The starting design was an antibody Fv with no reliably predicted position on its target, a bacterial transcriptional regulator of the ArsR family.

Target sequence: MSIEEMELGADQAVSLLKAMANRHRLIILCCLQGGELSVGELNQKIGLSQSALSQHLALLRRDQLVKTRKEAQTVYYSLRSAEVEAIIATLHNLYCAS

Starting design: VH: DVKLVESGGGLVKPGGSLKLSCAASGFTFSEYYMSWVRQTPEKRLEWVAIIRYDSGAAYYSDSVKGRFTISRDNAKNTLYLQMSSLKSEDTAMYYCTRVDKKGVFWYGLHYWGQGTSVTVSS VL: DIQMTQSPASLSASVGETVTITCRASGNINYRLAWYQQKQGKSPQLLVYNADDLADGVPSRFSGSGSGTQYSLKINSLQPEDFGSYYCQHANLFPWTFGGGTKLEIK

The predicted pose of the binder on its target:
Amino acid sequence: MSIEEMELGADQAVSLLKAMANRHRLIILCCLQGGELSVGELNQKIGLSQSALSQHLALLRRDQLVKTRKEAQTVYYSLRSAEVEAIIATLHNLYCAS
Amino acid sequence: DVKLVESGGGLVKPGGSLKLSCAASGFTFSEYYMSWVRQTPEKRLEWVAIIRYDSGAAYYSDSVKGRFTISRDNAKNTLYLQMSSLKSEDTAMYYCTRVDKKGVFWYGLHYWGQGTSVTVSS
Amino acid sequence: DIQMTQSPASLSASVGETVTITCRASGNINYRLAWYQQKQGKSPQLLVYNADDLADGVPSRFSGSGSGTQYSLKINSLQPEDFGSYYCQHANLFPWTFGGGTKLEIK
Repeated sequence: MSIEEMELGADQAVSLLKAMANRHRLIILCCLQGGELSVGELNQKIGLSQSALSQHLALLRRDQLVKTRKEAQTVYYSLRSAEVEAIIATLHNLYCAS
Repeated sequence: DVKLVESGGGLVKPGGSLKLSCAASGFTFSEYYMSWVRQTPEKRLEWVAIIRYDSGAAYYSDSVKGRFTISRDNAKNTLYLQMSSLKSEDTAMYYCTRVDKKGVFWYGLHYWGQGTSVTVSS
Repeated sequence: DIQMTQSPASLSASVGETVTITCRASGNINYRLAWYQQKQGKSPQLLVYNADDLADGVPSRFSGSGSGTQYSLKINSLQPEDFGSYYCQHANLFPWTFGGGTKLEIK
């Protein structure tokens, strides 16, 4: 792997890590590891106001880290990126497993 | 109104050189990675090179590494491909492309120029 | 390097038929697959990115699918304007490579 290839790959990797680098967004992504959750289910698991949760979800959508599915009046969130899934699984194994 | 216009193609003998240009308009050129893709007479598409928005990194396909140099002038909104030591297998239509992304991920080559033709023959 | 094997190389079909074009990657490309359409005398146009997302303005009769190393483009209810050549491309690791193309012709 050349230095130029590493620099181009690093640019994309750094952008991804920056998009994930927030305590609340990381916890949201961790909650989604097992499958989709509604906004209400996320709110029950995460001690944020509804408006704060909505702001973090909007940033995750903008950066293509999550996707949505509507069913009637309910919006469900799920992980969109294989890279995010792999990173979250790794972090979970390092910090949450004994 | 994204527009990419290639120029500088022509007929050249093996071992010769050419410099291709691509004039860009309709977008903020300095914010985008840019790429060259070529199409052979057999209609195969081959990625040639990519350059970062600030010229700080560039990468080449193995078939052109060491012979071609991608560069850009952000003040002139122009992408370049300096080709040297040309071979008959470099004969192709050369396309200027903008590398687009969605969120943090590159997703494809959304905008292509009309191409400029390069023929390498004795 | 990742090699893209596209099939079939050519395909004849009638207006109204449904066709499927496939691409196999020699290694996992993590959904980083694009599909392009090229009409004769024109430059390629992006149809699909990230394996299953339609580019803006692309009719919903086009759909992409796949994961890992196996990807497909499906065209439902072919229209006269759909005949031409189709290419897949992975945008995972460098070098980026294209499939060999599929020429879709009217029967």

All structures and effects on binding came from computed models of the complex, and none was measured. H: and L: mark the antibody's heavy and light chains, each numbered sequentially, and residues without a prefix belong to the target. Each variant was built on and compared with the baseline, the best design up to that point.

## Variant 1

L:Phe94→Tyr, in CDR-L3, was predicted to leave binding about unchanged. The pose was uncertain with or without the added hydroxyl, and the starting design remained the baseline.

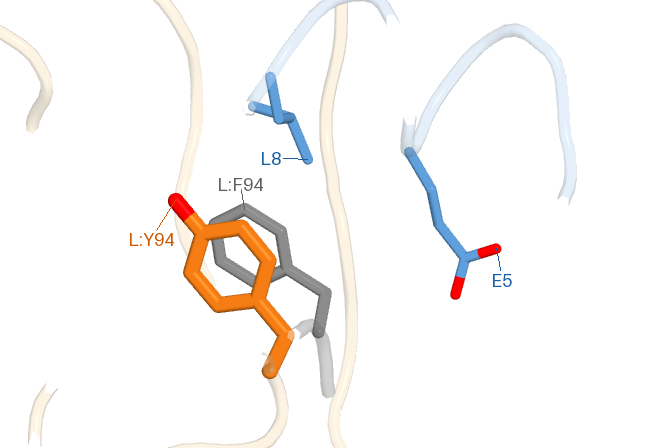
L:Phe94→Tyr, with the old side chain in gray, the new one in orange, and target residues Glu5 and Leu8 in blue. The close-ups each come from a single predicted structure, whose polar contacts are dashed; the text counts only contacts that most of the models share.

## Variant 2

In CDR-H1, H:Tyr33→Ser was predicted to diminish binding. Losing the large ring may have mattered, but neither model was dependable enough to assign contacts.

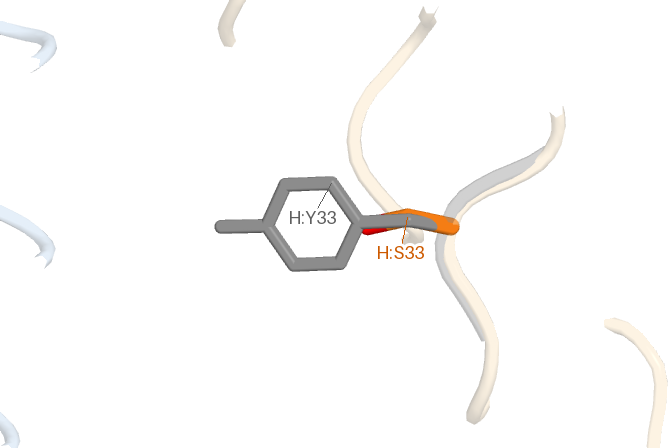
H:Tyr33→Ser, with the old binder superimposed on the new pose and no target residue near enough to draw.

## Variant 3

L:Tyr31→Trp, in CDR-L1, was predicted to boost binding and became the baseline. The antibody now took a defined position, with the tryptophan against Arg80. A broad indole ring is a good partner for arginine's flat guanidinium group, which plausibly helped anchor the loop.

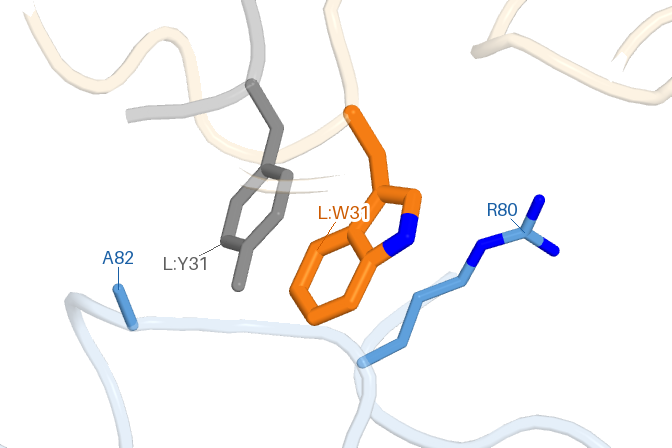
L:Tyr31→Trp beside Arg80 and Ala82.

## Variant 4

H:Val104→Leu + H:Trp106→Val + L:Asn30→Tyr, spanning CDR-H3 and CDR-L1, was predicted to diminish binding. In the baseline, H:Val104 nestled against Ser15, Leu16 and Asp63, H:Trp106 met Gln12 through packing and a backbone hydrogen bond, and L:Asn30 grazed Ala82 and Glu83. The variant could not be placed reliably, and no single substitution could be blamed.

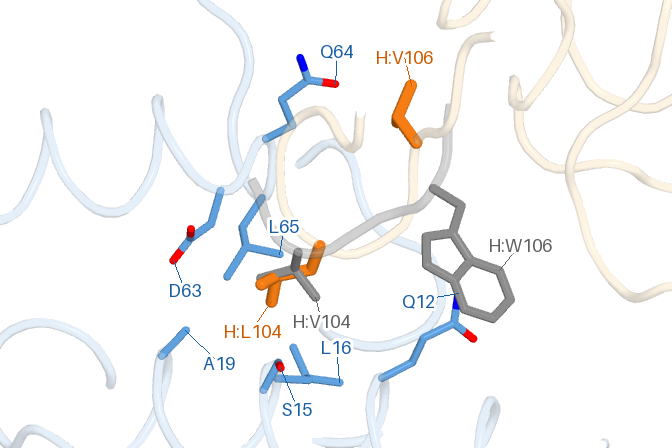
H:Val104→Leu and H:Trp106→Val among target residues including Gln12, Ser15, Leu16 and Asp63.

## Variant 5

H:Phe105→Pro was predicted to diminish binding sharply. This CDR-H3 ring had rested on Gln64, Leu65 and Ser81 in the target's loops, and without it the pose became uncertain. Proline probably both removed packing surface and constrained the backbone.

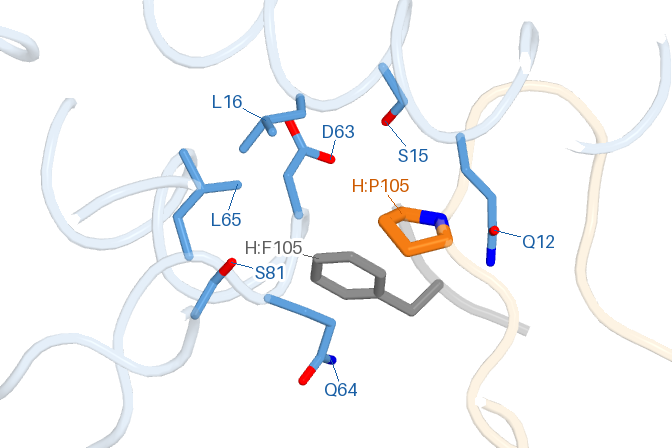
H:Phe105→Pro with surrounding target residues, including Gln64, Leu65 and Ser81.

## Variant 6

Predicted binding held roughly steady with H:Trp106→Asn, which was not kept. The position traded its Gln12 contacts for a hydrogen bond to Gln64. H:Phe105 picked up Gln12 and H:Val104 reached Leu65, while H:Lys102 and H:Phe105 stopped packing against Gln64. Gains and losses may have balanced.

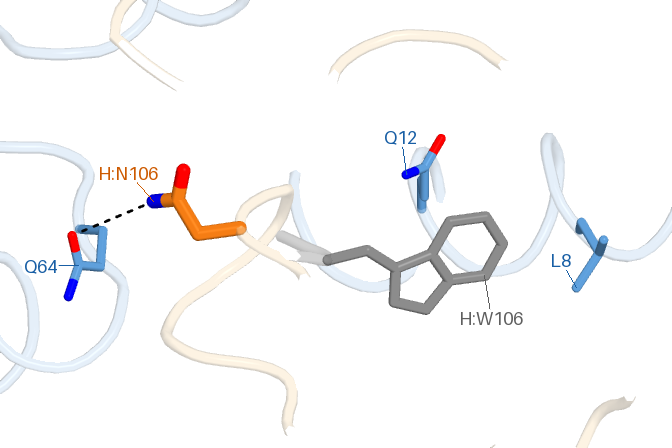
H:Trp106→Asn with Leu8, Gln12 and Gln64.

## Variant 7

H:Tyr33→Ile made little difference to predicted binding, so the baseline stood. Tyrosine had leaned on Leu8 and hydrogen-bonded to Asp11, whereas isoleucine kept only the Leu8 contact. This suggested that covering the hydrophobic leucine mattered more than the hydrogen bond.

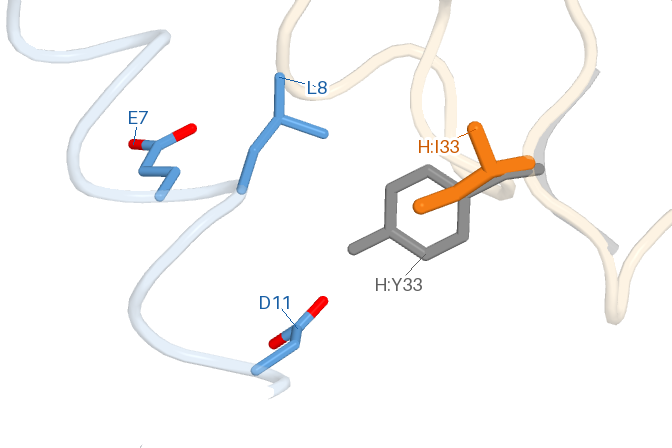
H:Tyr33→Ile near Glu7, Leu8 and Asp11.

## Variant 8

H:Tyr53→Trp + H:Gly56→Leu + H:Ala58→Thr, all in CDR-H2, was predicted to boost binding greatly and became the baseline. Where alanine had only brushed Glu4 and Leu8, H:Thr58 formed a backbone-to-backbone hydrogen bond with Glu4. H:Trp53 gave up the tyrosine's bond to Asp11, and H:Leu56 merely skimmed Glu4 and Glu7.

Elsewhere, H:Arg52 settled against Asp11 and L:Asp52 gained a salt bridge to Lys67, while H:Tyr59 lost its hydrogen bond to Glu5. The loop may have seated better along the helix, but the substitutions' separate contributions were unknown.

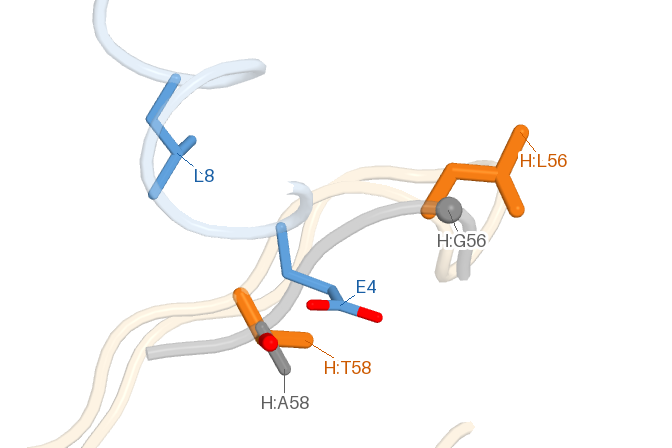
H:Ala58→Thr and H:Gly56→Leu beside Glu4 and Leu8.

## Variant 9

In CDR-H3, H:Phe105→Tyr was predicted to boost binding and joined the baseline. The ring kept its packing against Gln64, Leu65, Ser81 and Glu83 and added hydrogen bonds to the last two. A hydroxyl seemed well suited to this polar rim. Nearby, H:Lys101 gained a hydrogen bond to Ser15, and H:Val104 gained a backbone bond to Gln12 and contact with Leu65.

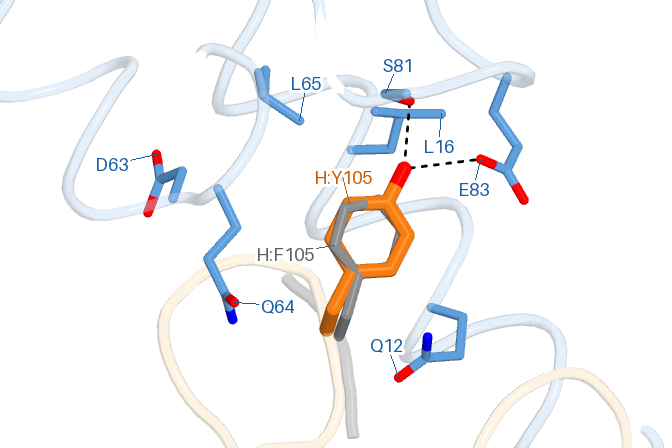
H:Phe105→Tyr among target residues including Gln64, Leu65, Ser81 and Glu83.

## Variant 10

H:Tyr33→Glu was predicted to diminish binding. Glutamate kept neither the Leu8 packing nor the Asp11 hydrogen bond. Its negative charge was probably a poor match for both a leucine and another carboxylate.

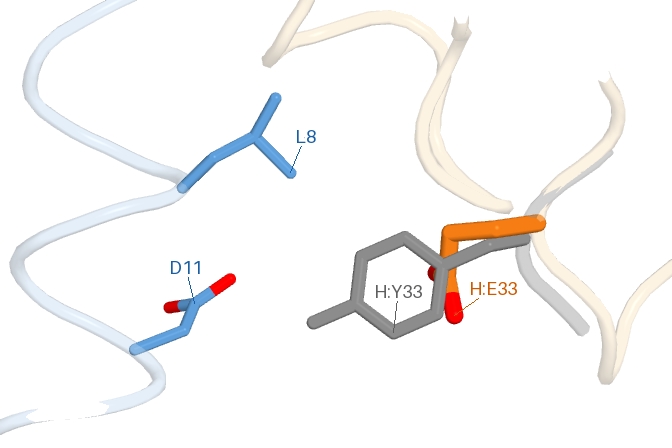
H:Tyr33→Glu with Leu8 and Asp11.

## Variant 11

In CDR-L2, L:Asn50→Lys was predicted to diminish binding substantially. Asparagine had packed against and hydrogen-bonded to Gln64. Lysine instead bonded to the backbones of Gln64 and Arg80 and lay against Arg80. Meanwhile, H:Lys102 lost its backbone bond to Gln64, H:Tyr105 its packing on Glu83, and L:Asn30 its bond to Ala82. The longer, charged side chain apparently made its contacts at others' expense.

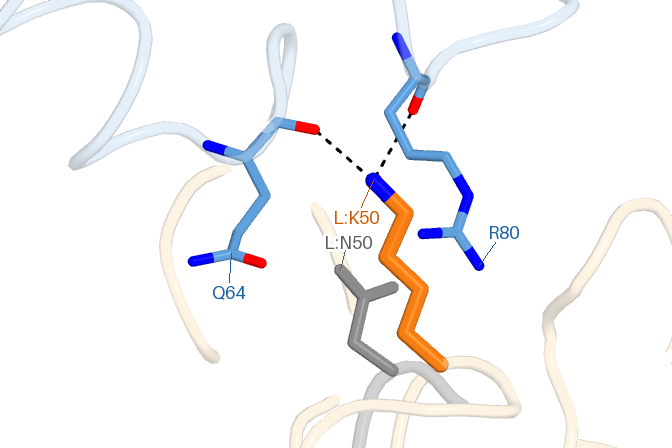
L:Asn50→Lys near Gln64 and Arg80.

## Variant 12

H:Trp106→Ser was predicted to diminish binding markedly. Like asparagine earlier, serine exchanged Gln12 packing for a hydrogen bond to Gln64. This time the backbone bonds from H:Lys102 to Gln64 and H:Val104 to Gln12 disappeared. Since asparagine had been tolerated, lost bulk alone was an insufficient explanation, and the changed baseline may have mattered.

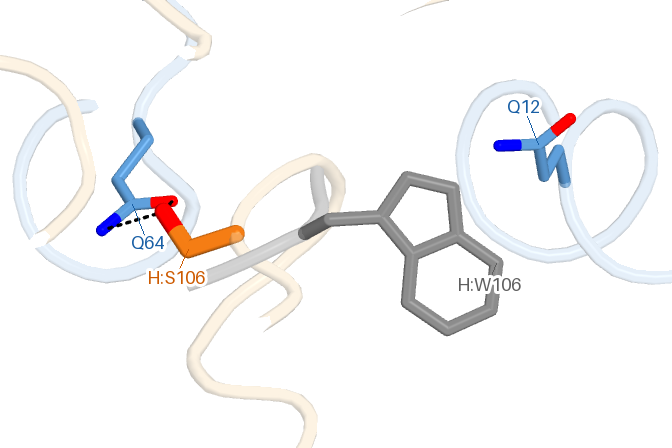
H:Trp106→Ser with Gln12 and Gln64.

## Variant 13

Together, H:Tyr33→Arg + H:Leu56→His + L:Asn30→Met were predicted to diminish binding severely. No trustworthy pose remained. H:Leu56 had been peripheral, but H:Tyr33 had engaged Leu8 and Asp11, and L:Asn30 had hydrogen-bonded to Glu83 and the Ala82 backbone. Methionine's side chain cannot donate such bonds, though its share of the loss was not isolated.

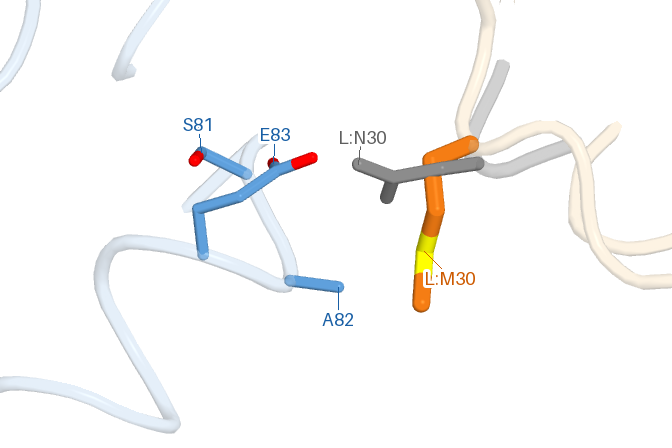
L:Asn30→Met beside Ser81, Ala82 and Glu83, with the variant superimposed on the earlier design's pose.

## Variant 14

H:Tyr59→Pro, in CDR-H2, was predicted to diminish binding. Proline still touched Glu5 and Leu8 and also reached Glu4. However, neighboring H:Thr58 lost its backbone bond to Glu4, and H:Arg52 no longer packed against Glu7 and Asp11, suggesting that proline had reshaped this stretch of backbone.

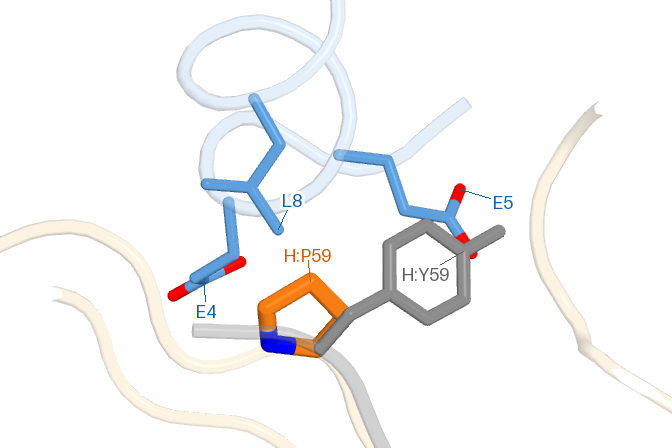
H:Tyr59→Pro alongside Glu4, Glu5 and Leu8.

## Variant 15

The framework substitution L:Tyr49→Leu was predicted to diminish binding steeply. Tyrosine had only grazed Gln64, and leucine made no lasting target contact. Yet CDR-H3 lost its backbone bonds to Gln64 and Gln12 and its packing on Glu83, so the ring may have been supporting that loop.

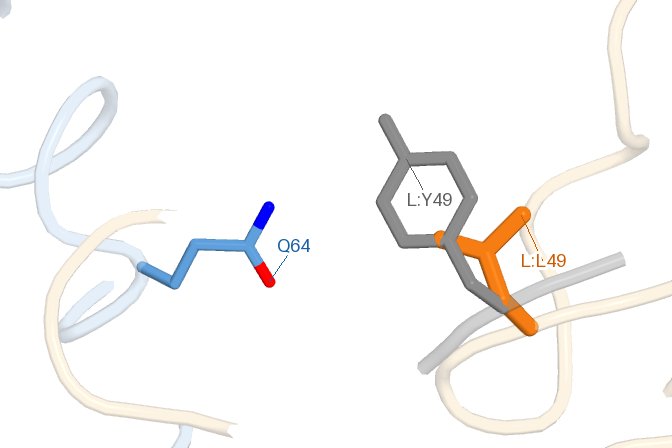
L:Tyr49→Leu near Gln64.

## Variant 16

L:Tyr49→Met was likewise predicted to diminish binding greatly. Methionine did not hold the light Gln64 contact, H:Lys101 lost its bond to Ser15, and H:Lys102 let go of Gln64. Neither aliphatic replacement seemed able to fill tyrosine's structural role.

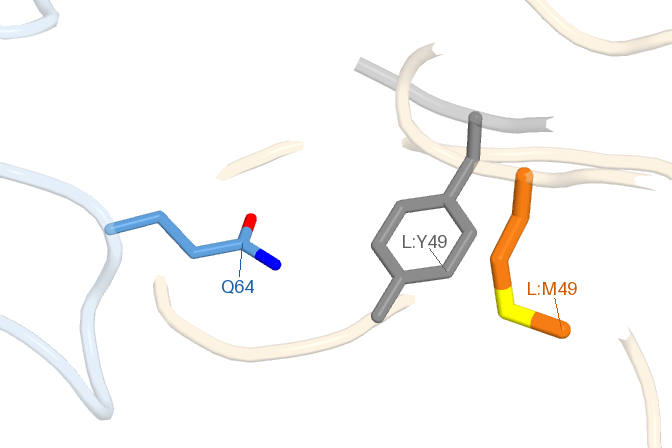
L:Tyr49→Met shown with Gln64.

## Variant 17

H:Trp106→Leu + L:Ala51→Glu + L:Asp52→Asn, in CDR-H3 and CDR-L2, was predicted to diminish binding by a wide margin. Leucine scarcely reached Gln12, glutamate lost alanine's faint contact with Arg80, and asparagine forfeited the salt bridges to Lys67 and Arg80. Losing that charge pairing was a plausible cause, but it was not tested alone.

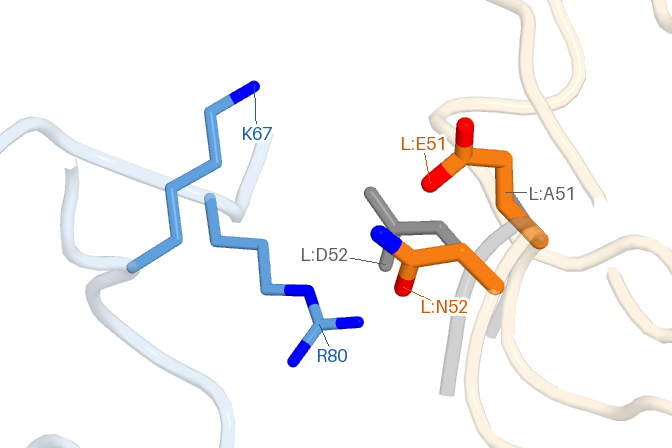
L:Asp52→Asn and L:Ala51→Glu near Lys67 and Arg80.

## Variant 18

In CDR-H2, H:Ala57→Leu was predicted to diminish binding strongly. Both residues sat against Glu7 and Leu8, but with leucine the H:Thr58 backbone bond and the H:Arg52 packing were lost, although H:Tyr59 regained its bond to Glu5. The extra bulk probably shifted the loop on the helix.

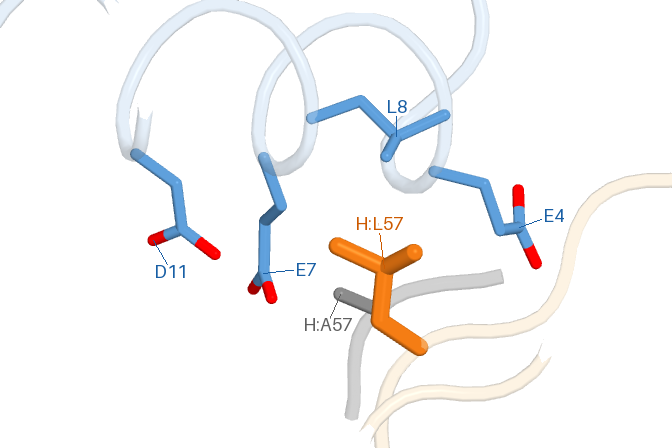
H:Ala57→Leu with Glu4, Glu7, Leu8 and Asp11.

## The final design

The best design was variant 9, carrying L:Tyr31→Trp + H:Tyr53→Trp + H:Gly56→Leu + H:Ala58→Thr + H:Phe105→Tyr. These substitutions were predicted to boost binding far beyond that of the starting design, with a confidently modelled interface.

Final design: VH: DVKLVESGGGLVKPGGSLKLSCAASGFTFSEYYMSWVRQTPEKRLEWVAIIRWDSLATYYSDSVKGRFTISRDNAKNTLYLQMSSLKSEDTAMYYCTRVDKKGVYWYGLHYWGQGTSVTVSS VL: DIQMTQSPASLSASVGETVTITCRASGNINWRLAWYQQKQGKSPQLLVYNADDLADGVPSRFSGSGSGTQYSLKINSLQPEDFGSYYCQHANLFPWTFGGGTKLEIK

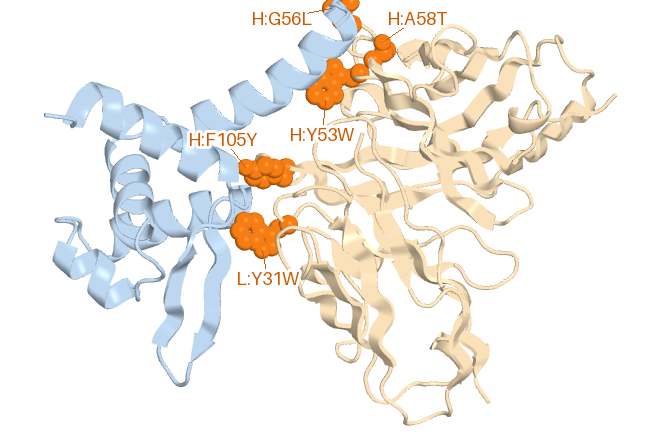
The whole final complex, with the target in pale blue, the binder in pale orange and side chains that differ from the start as orange spheres.

## What the predictions favored

On the target's loops, the predictions favored aromatic rings: tryptophan at L:31 against Arg80, and tyrosine at H:105 covering Gln64 and Leu65 while bonding to Ser81 and Glu83. H:Val104 supplied hydrophobic packing beside Leu16 and Leu65. Short amides at L:30 and L:50 provided hydrogen bonds, and L:Asp52 and L:Asp53 complemented the basic patch of Arg61, Lys67 and Arg80.

Along the N-terminal helix, they favored a side chain with ample hydrophobic surface at H:33, either tyrosine or isoleucine, to cover Leu8 together with H:Tyr59 and L:Phe94. Positive charges met the helix's acids, H:Arg52 pairing with Glu7 and Asp11 and H:Lys65 with Glu5. A small residue at H:57 appeared to let the H:Thr58 backbone reach Glu4.

The predictions disfavored proline at H:59 or H:105, serine or glutamate at H:33, leucine at H:57, lysine at L:50 and aliphatic replacements for L:Tyr49. Tryptophan remained the safest choice at H:106, where asparagine was tolerated on an earlier baseline and serine was costly on the last. New local contacts generally did not pay when they came with the loss of backbone hydrogen bonds to Glu4, Gln12 or Gln64.